# A helical minibinder against phosphoribosyl-AMP cyclohydrolase

The starting design was an 85-residue minibinder that laid its second helix across strands and loops of phosphoribosyl-AMP cyclohydrolase from Pseudoclavibacter alba. All structures and binding outcomes described here were computed rather than measured.

Target sequence: MRDVVELSDAEVEEIIDSCTFNADGLIPAVVTAEGSAELLMVAWLNAESLRLTLTTREVTYWSRSRQELWRKGATSGHTQRLIECSLDCDRDVLHLVVEQAGAACHTGTRSCFDGDTLAVRFVASEGAA

Starting binder: SEFRMIEQMIQQRLVENRRQREQALRELEADGNATKDSVHYVLDLRDQRAMPLQWQLRQLYKANGLSTEGIFEDEFIDALVAANQ

Predicted starting complex, target first:
């Protein structure tokens, strides 16, 4: 992980080229809150939505059903500002750390995580997670 | 075992999400009020509910040295639904 103020167009394309997109040109992203590390959501991106996310820092996803981009919170104002972007070891899952505007993740994410995440939490072997 | 119990819980939630999607689509059709927007909303909600569960299952499998190939693909859920009918 390197610290940047802003990514150049070339750096953005390097990140996109590092991703392993699936056969439909999509990559899933795990999205966590800055500070708390709370899991907020998991959603699809394509290369265009990732490019927008990296250049504007306003997180944008891909809707498979609508076949279109969707910028998180475009209507509600509960946007996600990108703080960090990384890839998992297989380069086929993005990890986005975001600062979420508006409602706390507790109110906005209740239905997305039907599980009792505080009651059961998966942990990797120490030093591997 | 705890692995098997957790795996089954997540798999059951994935199957239930697919069934809820199908029921919601049938209800829209039956009411005669289905629009492209309402159908897309149901489908997008399904993805938003399913993908965190697929991620959790991926982490469970990785922690146990199992393959995670294709776990986010529709074919994975299709196989779960077929196995639970």

At one end of helix 2, the binder's Asp37, His40, Leu43, Asp44 and Asp47 met the target's Ser63 to Arg66 segment. Binder residues Met51, Pro52, Trp55 and Phe72 covered a hydrophobic patch that included target Pro28, Val42, Trp44 and Phe113. At the far end, binder Arg58 paired with target Asp88, Asp90 and Asp92.

Below, residues belong to the binder unless identified as the target's.

## 1. R13F + D47N + F72A

Arg13 in helix 1 grazed target Asp114 and Asp116, Asp47 formed a salt bridge with target Arg64, and the loop residue Phe72 rested on target Pro28 and Trp44. With all three replaced, modelled binding dropped sharply. No reliable pose emerged, perhaps because a charge pair and an aromatic contact were removed together.

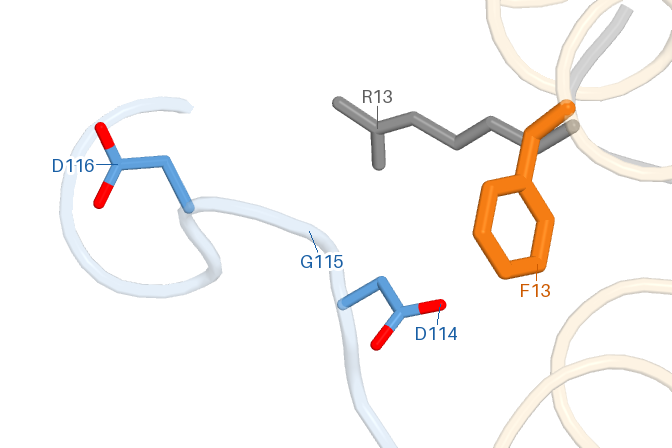
R13F overlaid on the parent pose, with the old side chain gray, the new one orange, and target Asp114, Gly115 and Asp116 blue. These views use one predicted model apiece and draw its polar contacts as dashes; the text follows the consensus of the predictions, so the two can differ.

## 2. D47E

This substitution lengthened the acid paired with target Arg64. Compared with the parent sequence, it was predicted to enhance affinity, and it was carried forward. Glu47 kept the salt bridge and added a hydrogen bond to target Trp44, probably through the reach of its extra methylene. Elsewhere, Arg13 settled against target Leu118, while Asp44 lost its hydrogen bond to target Ser63.

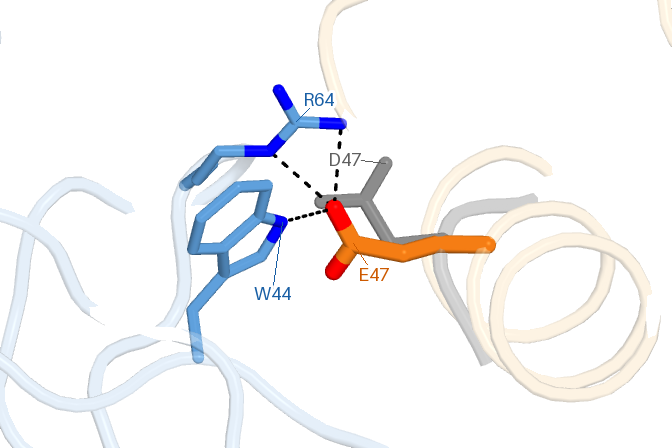
D47E with target Trp44 and Arg64.

## 3. H40Y

His40 lay against target Ser65 and Arg66 and hydrogen-bonded to that serine's backbone. When tyrosine replaced it, binding was expected to weaken greatly. The binder adopted a different pose, with Tyr40 on target Trp44. The longer phenol probably could not reproduce the imidazole's backbone bond.

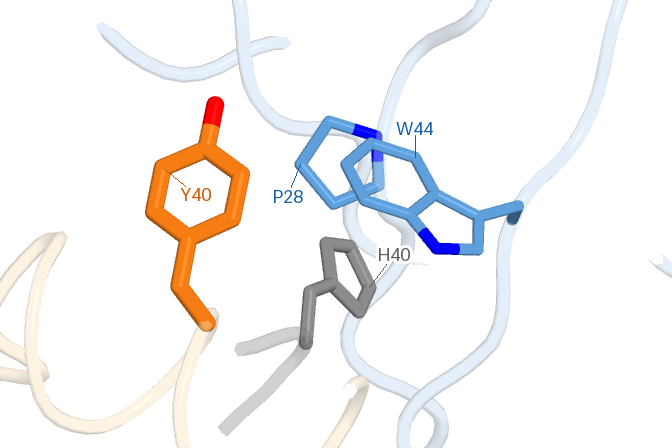
H40Y with target Pro28 and Trp44, the parent overlaid on the candidate's pose.

## 4. D37E

Asp37 had no stable target contact in the current parent sequence. With glutamate there, the candidate was predicted to perform much like its parent, which was retained. Glu37 only brushed target Arg66, and Asp44 regained its bond to target Ser63. Extra reach apparently offered little at this edge.

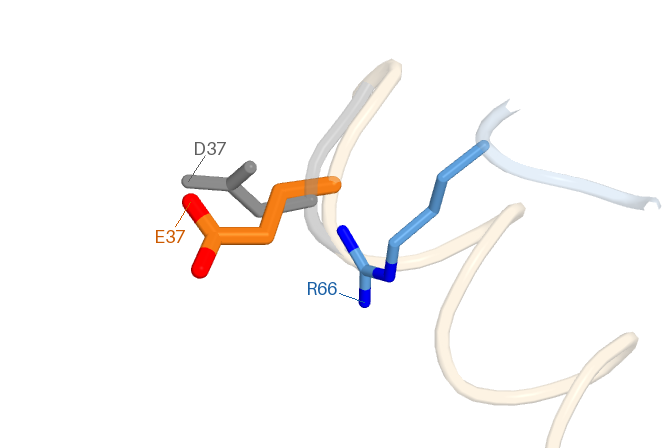
D37E with target Arg66.

## 5. K62E

Lys62 in helix 2 formed salt bridges with target Asp88 and Asp90. On reversal of its charge, computed binding fell steeply. The pose shifted, Glu62 found no lasting partner, and Arg58 lost its packing against target Val93. Repulsion from the acidic loop was the likely cause.

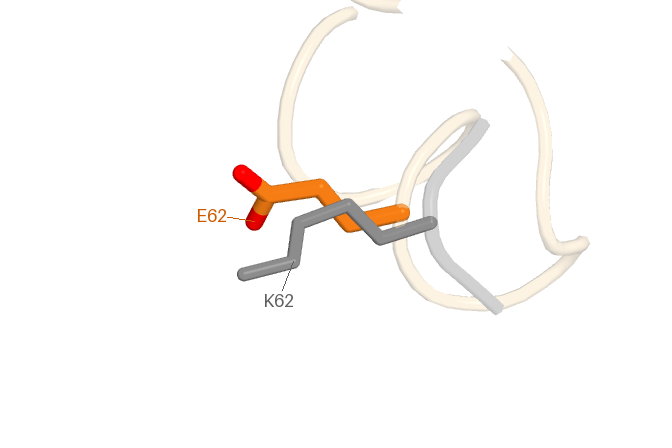
K62E, the parent overlaid on the candidate's pose.

## 6. E2R + H40Y + P52A

Glu2 in helix 1 skimmed target Phe122, His40 held target Ser65 and Arg66, and Pro52 leaned on target Phe113. Relative to the parent sequence, the combination was predicted to reduce affinity severely. It could not be placed with confidence. H40Y, already damaging alone, may have been enough to explain this.

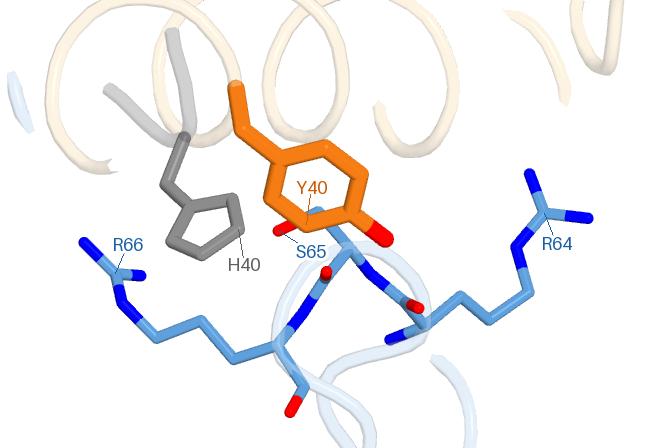
H40Y overlaid on the parent pose, with target Arg64, Ser65 and Arg66.

## 7. M5F + H40R + P52W

Met5 in helix 1 had no regular partner, His40 bonded to the backbone of target Ser65, and Pro52 met target Phe113. With these substitutions applied, binding was expected to weaken. Phe5 stayed unengaged, Trp52 still met target Phe113, and Arg13 lost a salt bridge to target Asp116. Arg40 preserved the packing but lacked the hydrogen bond and put positive charge beside target Arg66, both plausible costs.

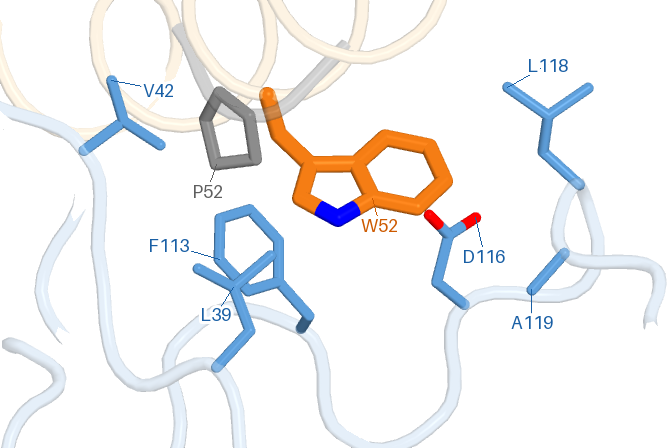
P52W with target Leu39, Val42, Phe113 and Asp116.

## 8. L43Y + E47M + Q56A

Along helix 2, Leu43 touched target Ser65, Glu47 engaged target Trp44 and Arg64, and Gln56 grazed target Phe113. The candidate fell far short of the parent sequence in predicted binding. No dependable pose was found. Methionine's inability to form the salt bridge may have contributed, as may crowding by Tyr43.

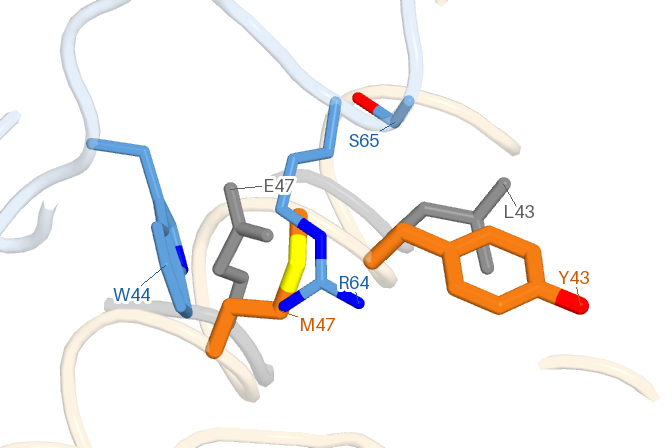
L43Y + E47M with target Trp44, Arg64 and Ser65.

## 9. A24K + P52A + F72W

Ala24 in helix 1 made no persistent contact, Pro52 touched target Phe113, and Phe72 covered target Pro28 and Trp44. Modelled binding rose with these substitutions, and all three entered the parent sequence.

Lys24 remained unengaged, Ala52 kept proline's contact, and Trp72 extended its packing to target Val42. Asp44 recovered its hydrogen bond to target Ser63, while Glu73 lost one to target Asn22. Fuller coverage of the hydrophobic patch by the indole was a plausible explanation, although no candidate isolated it.

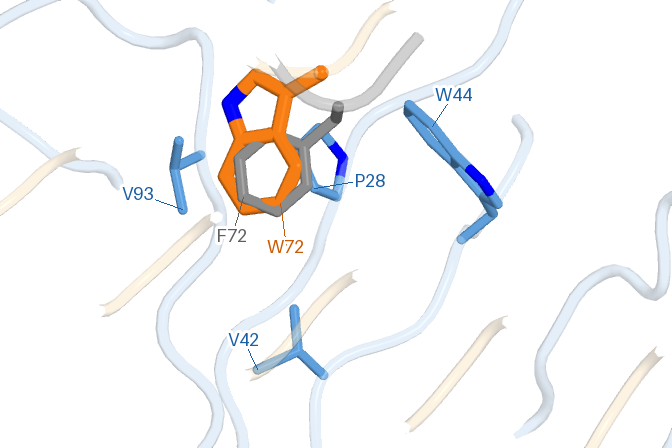
F72W with target Pro28, Val42, Trp44 and Val93.

## 10. H40Y

His40 now hydrogen-bonded to both the backbone and the side chain of target Ser65. Against the new parent sequence, tyrosine was predicted to reduce affinity greatly. No reliable pose remained, reinforcing the inference that this loop required histidine's compact bonding geometry.

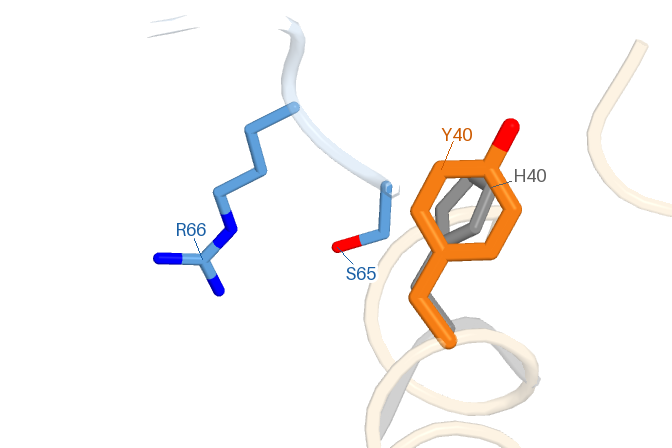
H40Y with target Ser65 and Arg66.

## 11. Q48D + A63E + A83V

Gln48 in helix 2 lightly touched target Met41, Val42, Ala43 and Trp70, while Ala63 in helix 2 and Ala83 in helix 3 lacked stable contacts. When all three changed, binding was expected to weaken markedly. Asp48 hydrogen-bonded to target His106, and the other two stayed unengaged. Ile6 and Glu73 picked up target Phe122 and Asn22, respectively, but Trp55 lost target Val93. Placing a carboxylate beside a hydrophobic surface may have outweighed the gains.

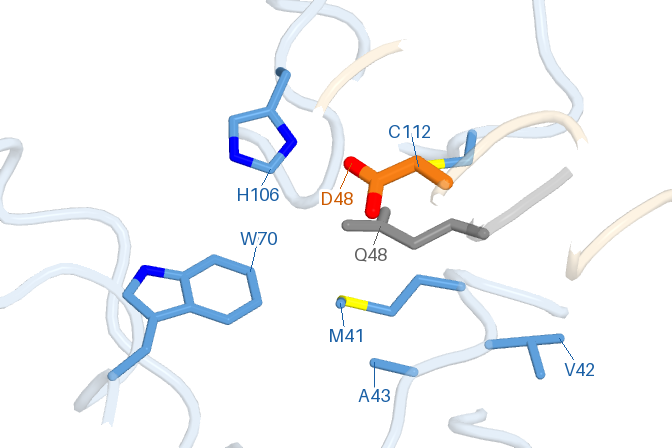
Q48D with target Met41, Val42, Trp70 and His106.

## 12. E47Y + M51I + A52L

Glu47 paired with target Arg64, Met51 nestled among target Pro28, Val42, Ala43 and Trp44, and Ala52 met target Phe113. In the prediction, this candidate greatly underperformed the parent sequence. Its placement was uncertain. The salt bridge was no longer possible, and branched isoleucine may have fitted less well than flexible methionine.

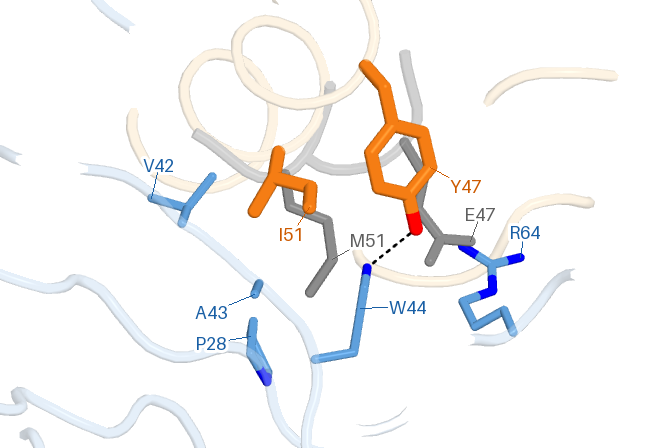
E47Y + M51I with target Pro28, Val42, Trp44 and Arg64.

## 13. Y41W + R46Y + D74T

In helix 2, Tyr41 brushed target Arg66 and Arg46 had no fixed partner; in helix 3, Asp74 paired with target Arg64. After substitution, computed binding dropped steeply. Trp41 and Gln48 reached target His106 and Leu45 met target Thr107, but Tyr46 stayed unengaged and Thr74 scarcely touched target Arg64. The added contacts possibly failed to repay the lost salt bridge.

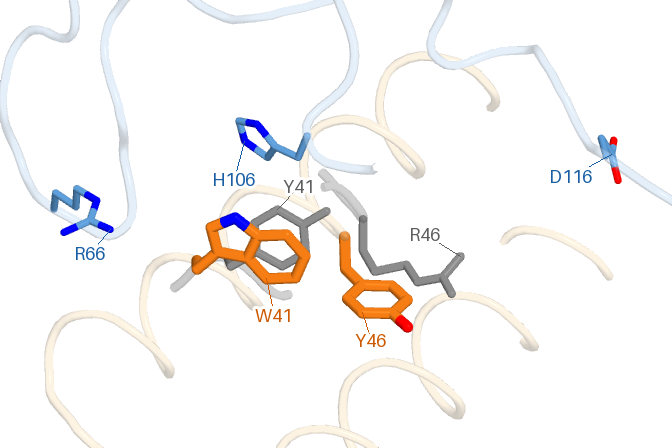
Y41W + R46Y with target Arg66, His106 and Asp116.

## 14. D37E + D44H + R58D

Asp37 and Asp44 paired with target Arg66, Asp44 also bonded to target Ser63 and Ser65, and Arg58 bridged target Asp88 and Asp92. These substitutions were predicted to leave affinity far below that of the parent sequence. Glu37 kept its salt bridge, but His44 traded the polar network for packing against target Trp70, and Asp58 faced the like charge of target Asp88. Since D37E alone had been neutral, the other two were the likelier causes.

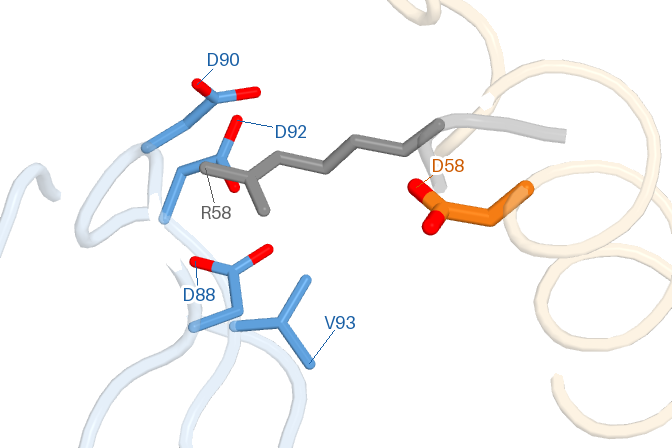
R58D with target Asp88, Asp90, Asp92 and Val93.

## 15. R13K + Q20D + R49F

Arg13 and Gln20 in helix 1 had no consistent contacts, whereas Arg49 in helix 2 paired with target Asp116. Once they were replaced, binding was expected to weaken substantially. Lys13 touched target Leu118, Asp20 remained free, and Phe49 merely grazed target Phe113. Loss of the charge pair offered the simplest explanation.

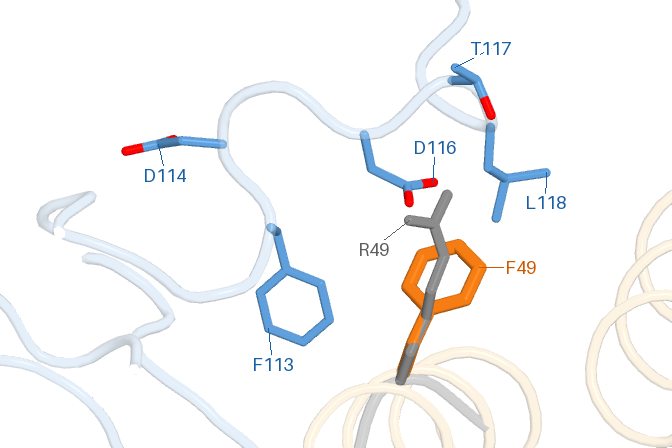
R49F with target Phe113, Asp116 and Leu118.

## 16. H40I + Q48K + R49I

His40 held target Ser65 and Arg66, Gln48 skimmed the target strands around Val42, and Arg49 paired with target Asp116. As modelled, the candidate trailed the parent sequence by a wide margin. It had no trustworthy pose, plausibly because isoleucine could replace neither the hydrogen bonds nor the salt bridge.

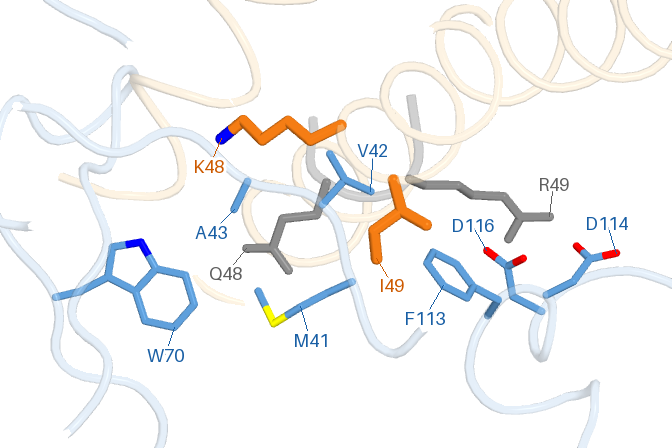
Q48K + R49I overlaid on the parent pose, with target Val42, Trp70, Phe113 and Asp116.

## 17. M51Y + A52L + K62Y

Met51 occupied the hydrophobic patch, Ala52 touched target Phe113, and Lys62 now only skirted target Asp88, Cys89 and Asp90. With these three substituted, predicted binding fell sharply. No pose was well defined, and added bulk at the centre of the interface may have prevented seating.

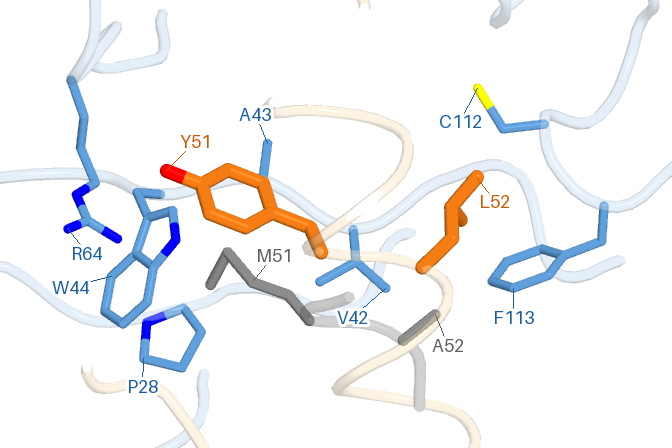
M51Y + A52L with target Pro28, Val42, Trp44 and Phe113.

## 18. Q20M + E47D + W72Y

Gln20 was unengaged, Glu47 lay against target Trp44 and Arg64, and Trp72 covered target Pro28, Val42 and Trp44. Compared with the parent sequence, this set was predicted to reduce affinity severely. No convincing pose emerged. Smaller side chains at 47 and 72 may have contributed, but the starting design had docked with similar ones, so the size of the loss was unexplained.

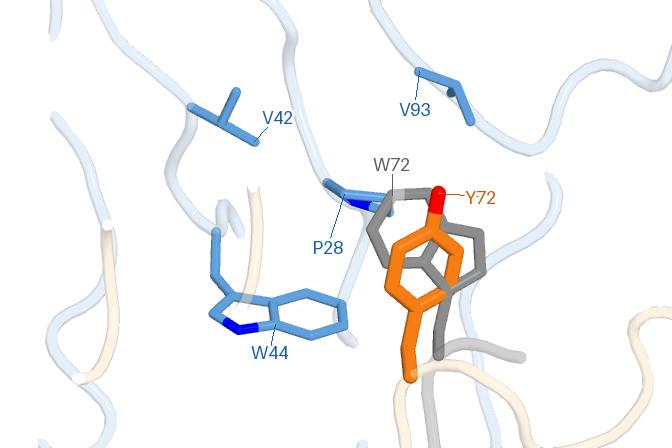
W72Y with target Pro28, Val42, Trp44 and Val93.

## 19. M51Y

Met51 fitted against target Pro28, Val42, Ala43 and Trp44. When tyrosine alone was introduced, binding was expected to weaken greatly. The binder could not be reliably positioned, suggesting that a rigid, polar-tipped ring did not suit the space methionine filled.

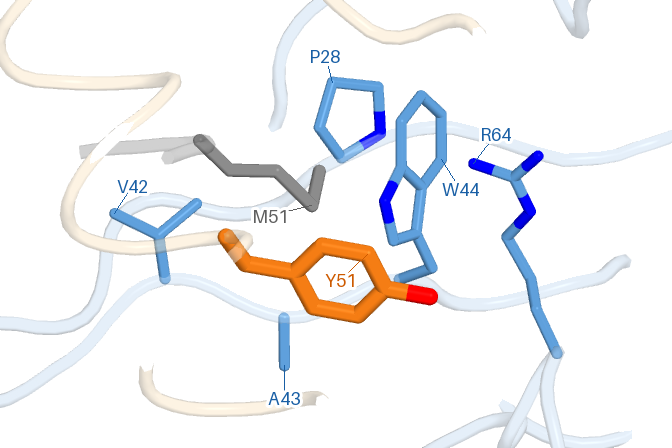
M51Y with target Pro28, Val42, Ala43 and Trp44.

## The final design and what the target favored

Candidate 9 was the best overall, carrying A24K + D47E + P52A + F72W. Its predicted binding was far better than that of the starting design, and its interface was modelled with confidence.

Final binder: SEFRMIEQMIQQRLVENRRQREQKLRELEADGNATKDSVHYVLDLREQRAMALQWQLRQLYKANGLSTEGIWEDEFIDALVAANQ

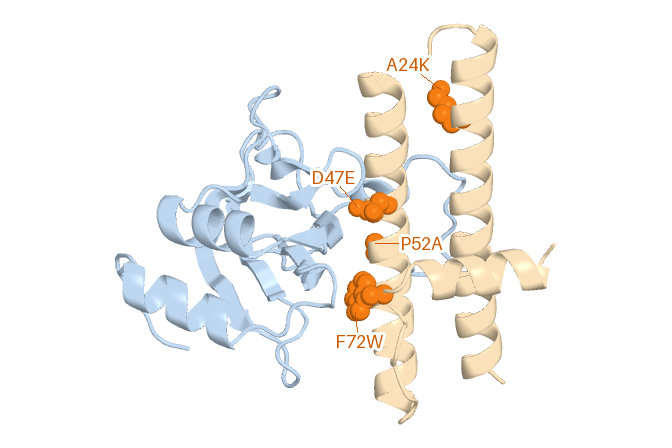
The final complex, with the target pale blue, the binder pale orange, and side chains that differ from the start as orange spheres.

At the target's Ser63 to Arg66 segment, the predictions favored histidine at binder position 40, acids at 37, 44 and 74, and glutamate over aspartate at 47, with Leu43 packed alongside. Over the hydrophobic patch, they favored flexible Met51 accompanied by Trp55, Trp72 and a small residue at 52. Opposite the target's aspartates, they favored positive charge at 49, 58 and 62. Single substitutions supported the preferences at 40, 47, 51 and 62; the rest were inferred from contacts or combined changes.

The predictions argued most directly against tyrosine at 40 or 51 and against negative charge facing the target's Asp88 to Asp92 loop. They also disfavored candidates that gave up established salt bridges, even when new contacts appeared elsewhere.